# Shaping a nanobody against an Erythrobacter protein

The target is a short chain dehydrogenase-like domain-containing protein from Erythrobacter, possibly just one domain of it. The binder is a 125-residue nanobody.

Target sequence: MTLAQYHVSDLPEGPLQASAVFFAGHLDAVREAMGKGDLVIVLPPAGPDHTDWRQSLARDLARDAAPTRVNVIGAGDETQCRALIGYLAGAKGVTGHYAQTHD

Starting nanobody: QVQLQESGGGLVQAGGSLRLSCAASGRTVSLLTVGWFRQAPGKEREFVATIRNGRGDTYYTDSVKGRFTISRDNAKNTVYLQMNSLKPDDTAVYYCAASYAYYDDPYDEEYYDYWGQGTQVTVSS

Here is the predicted structure of the unmutated complex.
Amino acid sequence: MTLAQYHVSDLPEGPLQASAVFFAGHLDAVREAMGKGDLVIVLPPAGPDHTDWRQSLARDLARDAAPTRVNVIGAGDETQCRALIGYLAGAKGVTGHYAQTHD
Amino acid sequence: QVQLQESGGGLVQAGGSLRLSCAASGRTVSLLTVGWFRQAPGKEREFVATIRNGRGDTYYTDSVKGRFTISRDNAKNTVYLQMNSLKPDDTAVYYCAASYAYYDDPYDEEYYDYWGQGTQVTVSS
């Protein structure tokens, strides 16, 4: 399991504030990590009101990184999150996706 | 651009302690996965410990578990390696290394993009 991961530990609960914090505080680091190869971004769990900005993030980063793969996970359950990271490591055609693991 | 500066190396008797510091500049250290590697004379550089970006989960090679502790001070933008119960086999140049990415198997030095110049630790018998 050698897929590069970038973890975000805290984001605000509201989707507008969470997206603003992500772009101000993490985007540059994520872009540096993307320069080294395929990447999964691991975000805190969030409700469905965050799906739009998280899905758009995944799509935009993947477009910018091609042919490097970039995907985004909302990390609910740690075991399921590890399983999804393992799947993404081998899934060469999978990029630009957002998925959340369930509790 | 991330720059790393190690300090705290020196000569110590077996059984003693040292604390190494890795001061980061250019980026906030909590955004970085930071590891320590060491290289004894005539040997390959080997993994010692790492602390993951963000939440700060830690991982140690077996030979140092229970003796070494990696930690992070965000206010000082510095990662520490506390080395207790030192043995002559711990003698090496210790390097601080960093990356924005984390890998579940953090042993490989190829995963780290930024490196300090090293600090010598010598443990006398």
């Amino acid at each position: 399991m050698t897929l590069a991961q970038y973890h975000v530990s805290d984001l605000p609960e509201g989707p507008l504030q969470a997206s603003a914090v992500f772009f101000a505080g993490h985007l540059d680091a994520v872009r540096e990590a993307m320069g080294k190869g395929d990447l999964v971004i691991v975000l805190p769990p969030a409700g469905p009101d965050h799906t739009d900005w998280r899905q758009s993030l995944a799509r935009d980063l993947a477009r910018d990184a091609a042919p490097t793969r970039v995907n985004v996970i909302g990390a609910g359950d740690e075991t399921q999150c590890r399983a999804l990271i393992g799947y993404l490591a081998g899934a060469k055609g999978v990029t630009g996706h957002y998925a959340q693991t369930h509790d | 651009q991330v720059q790393l500066q190690e300090s705290g190396g020196g000569l110590v008797q077996a059984g003693g302690s040292l604390r190494l510091s890795c001061a980061a500049s250019g980026r906030t250290v909590s955004l970085l996965t930071v590891g320590w590697f060491r290289q004894a004379p005539g040997k390959e550089r080997e993994f010692v410990a790492t602390i993951r970006n963000g939440r700060g989960d830690t991982y140690y090679t077996d030979s140092v578990k229970g003796r070494f502790t990696i930690s992070r001070d965000n206010a000082k933008n510095t990662v520490y390696l506390q080395m207790n119960s030192l043995k002559p086999d711990d003698t090496a140049v210790y390097y601080c290394a960093a990356s924005y990415a984390y890998y579940d198997d953090p042993y490989d030095e190829e995963y780290y993009d930024y490196w300090g110049q090293g600090t010598q630790v010598t443990v006398s018998s």

Numbering is sequential along each chain, rather than by an antibody scheme. The site centres on the target's N-terminal residues, which run into a strand at Q5, Y6 and H7, and a nearby helix carrying A29, E32, A33 and K36. The nanobody meets it mainly through its CDR2 and CDR3 loops.

All structures and effects on binding here are computed, not measured. Each round makes one or more swaps in the incumbent, the best nanobody so far, and is judged against it.

## Round 1

Is the variant with R52->I, A101->F, Y103->Q and D104->G predicted to bind worse?

Result: Yes, far worse, with no dependable pose. In the incumbent, R52 rests on target H7, Y103 covers target T2, L3 and A4, and D104 hydrogen-bonds to target Q5. All three side chains are replaced while A101 grows much bulkier, so blame cannot be assigned.

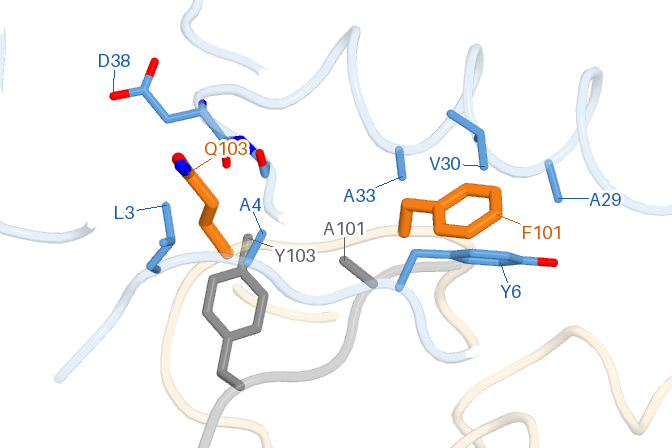
Y103->Q and A101->F, overlaid on the earlier pose near target L3, A4 and A33, with old side chains gray, new ones orange and target residues blue. Only one of the repeated predictions is pictured each time, with dashes for its possible hydrogen bonds; only those that persist from model to model count as bonds in the text.

## Round 2

Does D113->L make the modelled binder stickier?

Result: No, less sticky. In CDR3, D113 forms a salt bridge with target K36. Leucine still leans on that lysine but cannot pair with its charge. This probably explains the loss, which a new hydrogen bond from binder Y114 to target E32 does not offset.

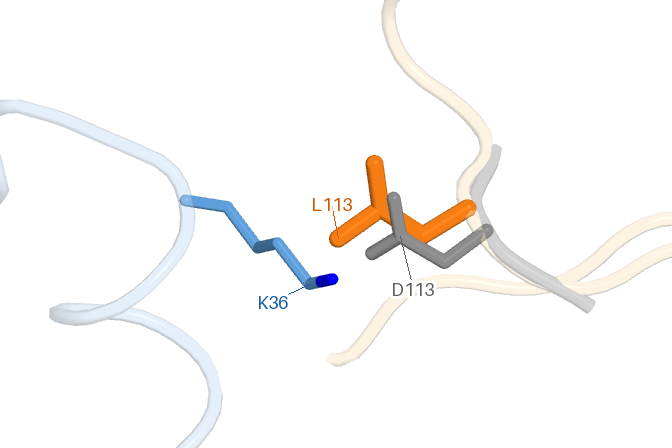
D113->L beside target K36.

## Round 3

What is the predicted verdict on L31->Q?

Result: Neutral, so the incumbent stays. L31, in CDR1, only grazes the target. Glutamine's amide hydrogen-bonds to the backbone of target G25, and the side chain meets target A29, yet these added contacts bring no clear gain.

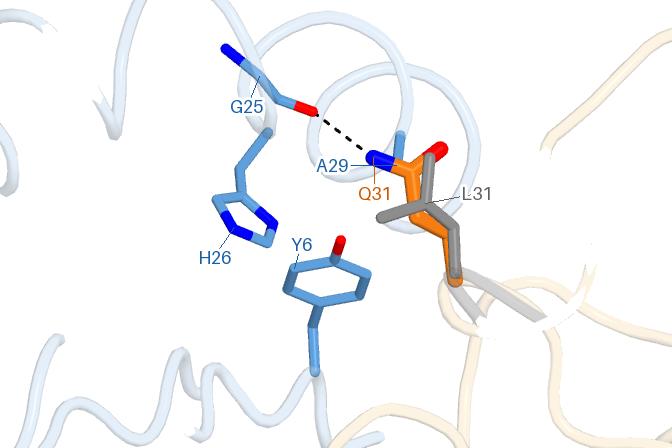
L31->Q near target Y6, G25, H26 and A29.

## Round 4

Is Y102->L expected to harm or help the complex?

Result: Harm it greatly; the nanobody no longer docks convincingly. Y102, in CDR3, pairs backbone to backbone with target Q5. Leucine could make the same bond, so that contact does not explain the failure. The aromatic ring may hold the loop in shape.

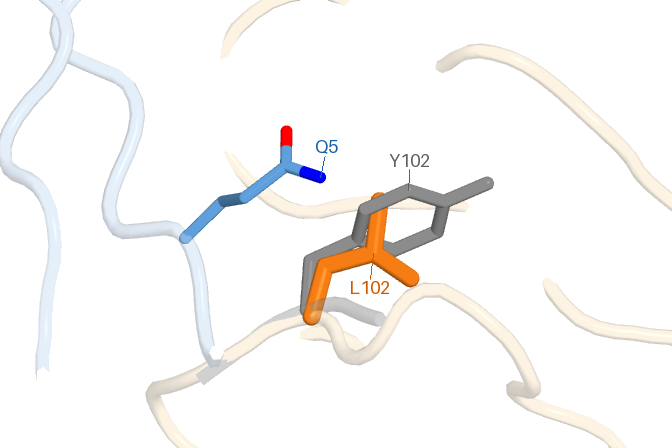
Y102->L beside target Q5.

## Round 5

Is N53->L predicted to strengthen or weaken binding?

Result: Weaken it sharply, leaving the placement uncertain. N53, in CDR2, hydrogen-bonds to the backbone of target H7. Leucine is similar in size but has no polar side-chain atoms, suggesting that this spot needs a hydrogen-bonding group.

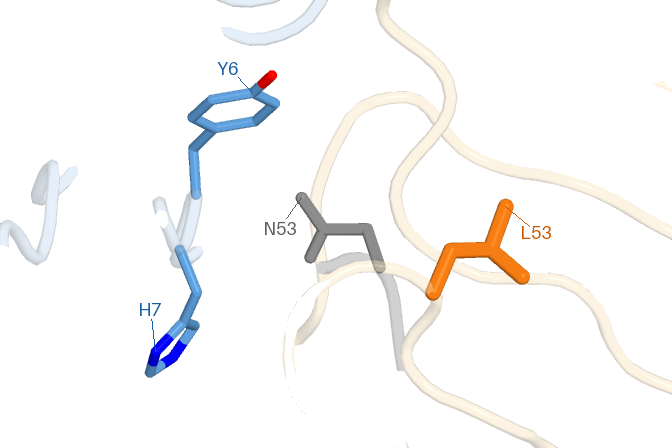
N53->L overlaid on the earlier pose by target Y6 and H7.

## Round 6

Suppose R27->V, A101->G, Y103->N and D113->L are introduced together. What happens to predicted binding?

Result: It drops steeply, and no reliable complex emerges. Binder R27 and A101 make only glancing contact, but the other swaps remove the ring lying on the target's N-terminus and the charge facing target K36. D113->L alone costs less, so the rest probably add damage.

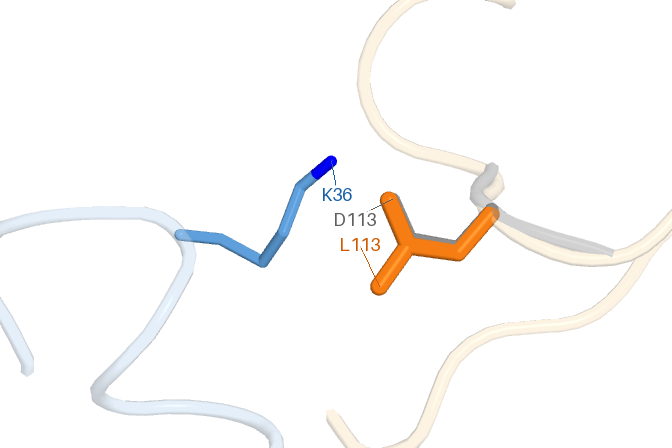
D113->L overlaid on the earlier pose by target K36.

## Round 7

Is the variant with Y100->L, A101->W, Y103->F and Y111->W expected to bind worse?

Result: Yes, much worse, without a trustworthy pose. In the incumbent, Y100 lies against target A29, E32 and A33, while Y111 skims target T2. Tryptophan may crowd the space at binder position 101, beside target A4, Q5 and A33, but no swap is isolated.

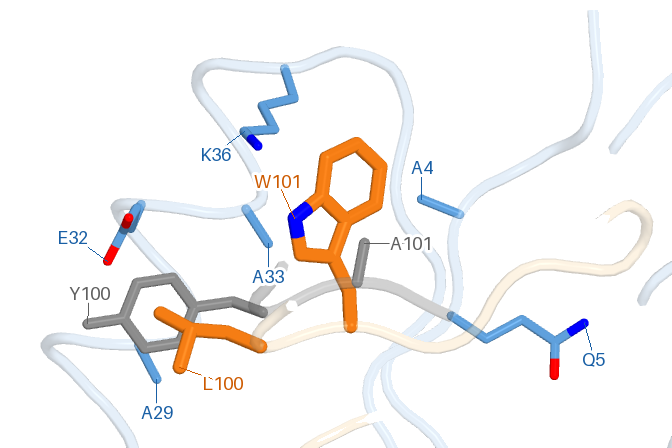
A101->W and Y100->L near target A4, Q5, A29, E32 and A33.

## Round 8

Do N53->H, A101->V, Y102->F and D108->N make the modelled binder stickier?

Result: Yes, stickier, and all four carry forward in a new incumbent. H53 keeps the bond to the backbone of target H7 and adds packing against target Y6 and H7. V101 settles onto target A4 and Q5, which alanine only brushes. F102 preserves both the ring and the backbone pairing, while position 108 has no lasting contact before or after.

Binder Y111 and Y114 also gain hydrogen bonds to target T2 and E32, respectively. Valine's snugger fit is plausible as a cause, but the credit belongs to the set.

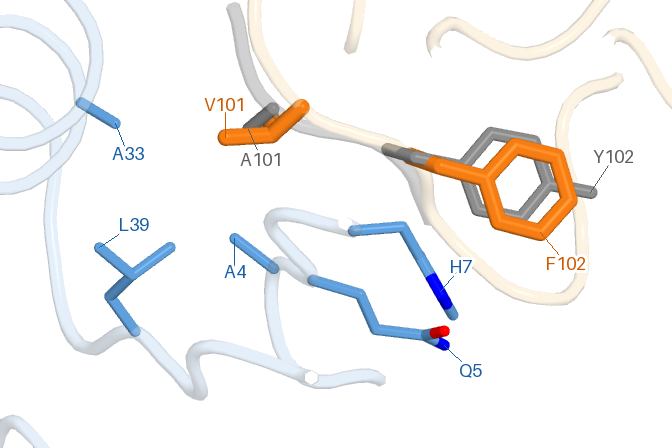
A101->V and Y102->F near target A4, Q5, H7, A33 and L39.

## Round 9

What is the computed verdict on E110->D?

Result: Neutral, and the swap is not kept. This CDR3 side chain shortens but stays acidic, and neither version touches the target consistently.

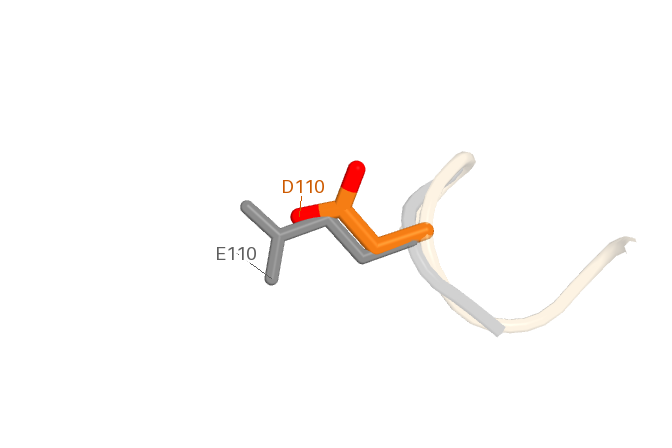
E110->D, with no target residue close enough to draw.

## Round 10

Are R52->M, R55->G, E110->D and D113->S predicted to harm or help the complex?

Result: Harm it. M52 loses arginine's hydrogen bond and packing with target H7, and G55 gives up faint contact with target S9 and E78. S113 hydrogen-bonds to target K36 but forfeits the salt bridge. E110->D is neutral alone, which points toward the other three.

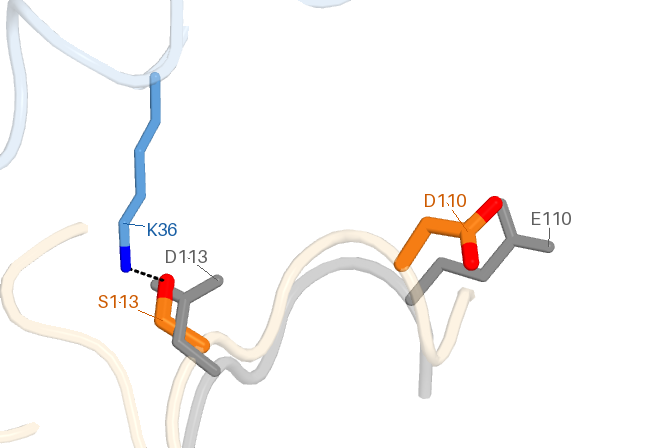
D113->S and E110->D, shown with target K36.

## Round 11

Are R52->K, Y100->H, F102->L and Y112->V predicted to strengthen or weaken binding?

Result: Weaken it severely, with no clear docking arrangement. The swaps alter the binder's partners for target H7 (R52) and E32 (Y100), while Y112 has no regular contact to lose. Leucine at 102, already damaging in round 4, could be enough by itself.

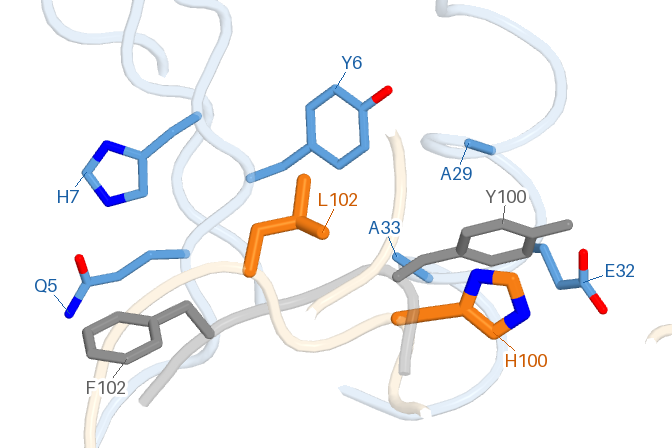
Y100->H and F102->L overlaid on the earlier pose near target Q5, A29 and E32.

## Round 12

Suppose Y100->W is introduced. What happens to the computed binding?

Result: It weakens. Like tyrosine, tryptophan sits against target A29 and E32 and hydrogen-bonds to E32, so the contacts do not explain the decline. Its larger ring may fit the helix less comfortably.

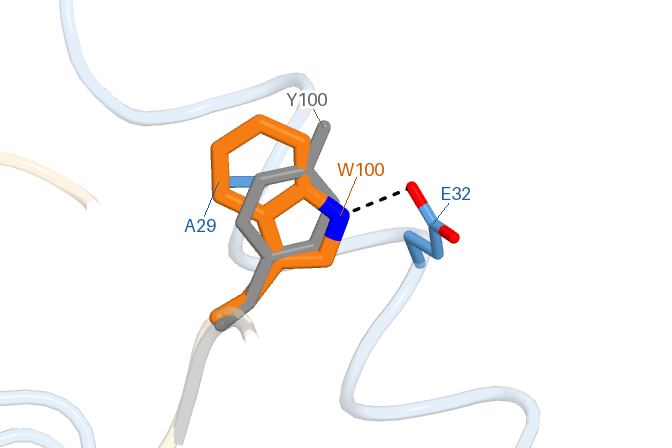
Y100->W against target A29 and E32.

## Round 13

Is the H53->N variant expected to bind worse?

Result: No, about equally, and H53 stays. Asparagine loses the packing on target Y6 and H7 but retains the bond to the H7 backbone. Together with round 5, this suggests that the bond matters more than the ring, and that histidine is not the main source of round 8's gain.

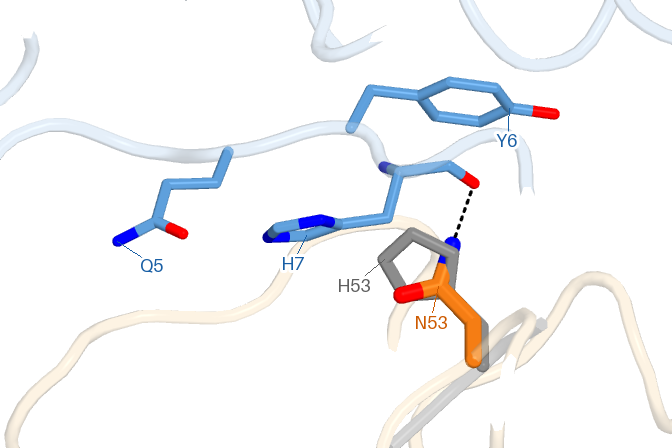
H53->N beside target Q5, Y6 and H7.

## Round 14

Does Y111->G make the binder stickier in the prediction?

Result: Yes, stickier, and this becomes the incumbent. Glycine gives up tyrosine's hydrogen bond to target T2 and only brushes target M1. However, binder Y103 and E110 now press against M1, and D104 gains a backbone hydrogen bond to T2. Removing the ring may let CDR3 close around the target's N-terminus.

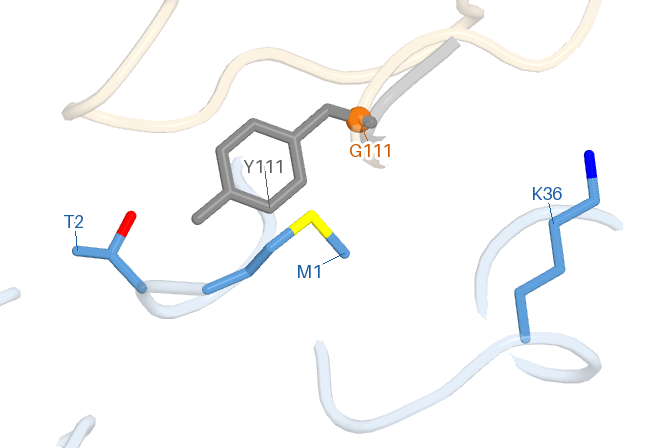
Y111->G near target M1, T2 and K36.

## Round 15

What is the predicted verdict on R52->D, Y100->W, Y103->I and Y114->F?

Result: Strongly detrimental; no credible pose remains. The swaps reverse the charge beside target H7, remove the ring covering target M1 through A4, and delete the hydroxyl with which Y114 can bond to target E32. Y100->W is already unfavorable alone, but the individual shares are unknown.

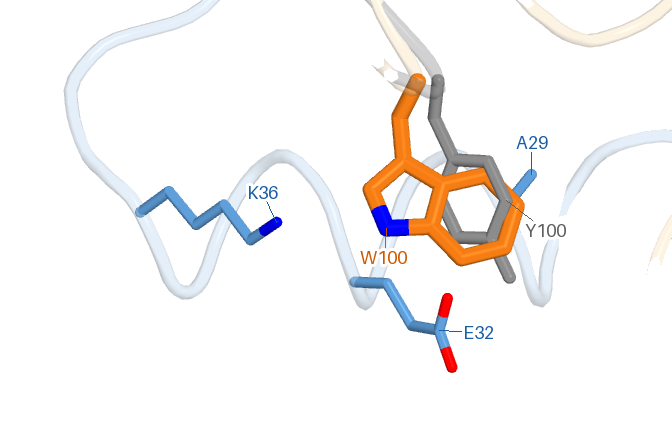
Y100->W near target A29, E32 and K36.

## Round 16

Is P106->F expected to harm or help the complex?

Result: Help it, and the swap is kept. Neither residue holds a contact with the target, so the effect seems indirect. Binder D105 gains packing on target M1 while Y103 loses it on target T2, hinting that replacing the rigid proline lets CDR3 resettle.

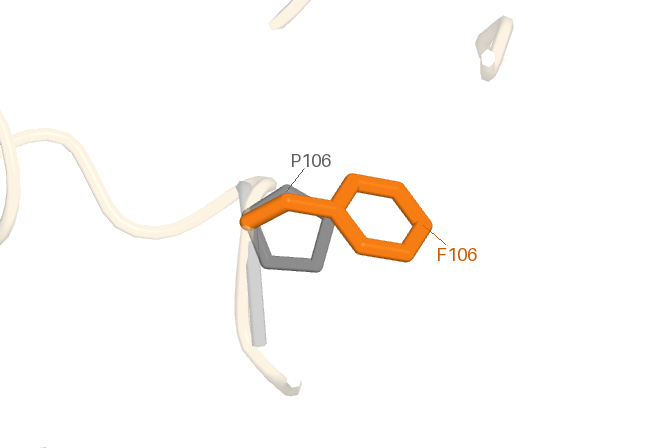
P106->F, with no target residue close enough to draw.

## What this target wants

The best design is round 16's, carrying N53->H, A101->V, Y102->F, P106->F, D108->N and Y111->G. It has a confidently modelled interface and is predicted to bind far better than the start.

Final nanobody: QVQLQESGGGLVQAGGSLRLSCAASGRTVSLLTVGWFRQAPGKEREFVATIRHGRGDTYYTDSVKGRFTISRDNAKNTVYLQMNSLKPDDTAVYYCAASYVFYDDFYNEEGYDYWGQGTQVTVSS

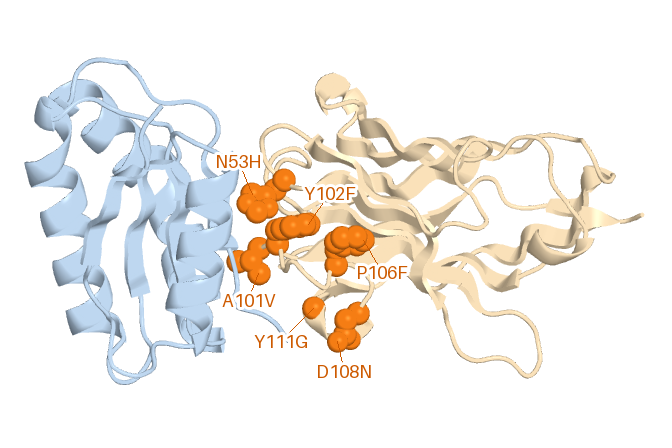
The final complex, with the target pale blue, the binder pale orange and side chains that differ from the start as orange spheres.

Along the target's strand, the predictions favor a hydrogen-bonding side chain, asparagine or histidine, at binder position 53, and an aromatic one at 102, whose backbone pairs with target Q5. R52 on target H7 and a compact V101 on target A4 and Q5 also feature, though neither is tested alone.

On the target's helix, they favor tyrosine at binder position 100 and an acidic residue at 113 opposite target K36, with Y114 also bonding to target E32. At the target's N-terminus, binder Y103, D104, D105 and N108 make the contacts, apparently helped by glycine at 111 and phenylalanine at 106. Binder R27 and R55 add a hydrogen bond to target Y6 and a salt bridge to target E78, respectively.

The predictions argue against leucine at binder positions 53, 102 or 113, and tryptophan at 100. Every variant that replaces R52 or Y103, or puts a large ring at 101, also fares worse, though always alongside other swaps.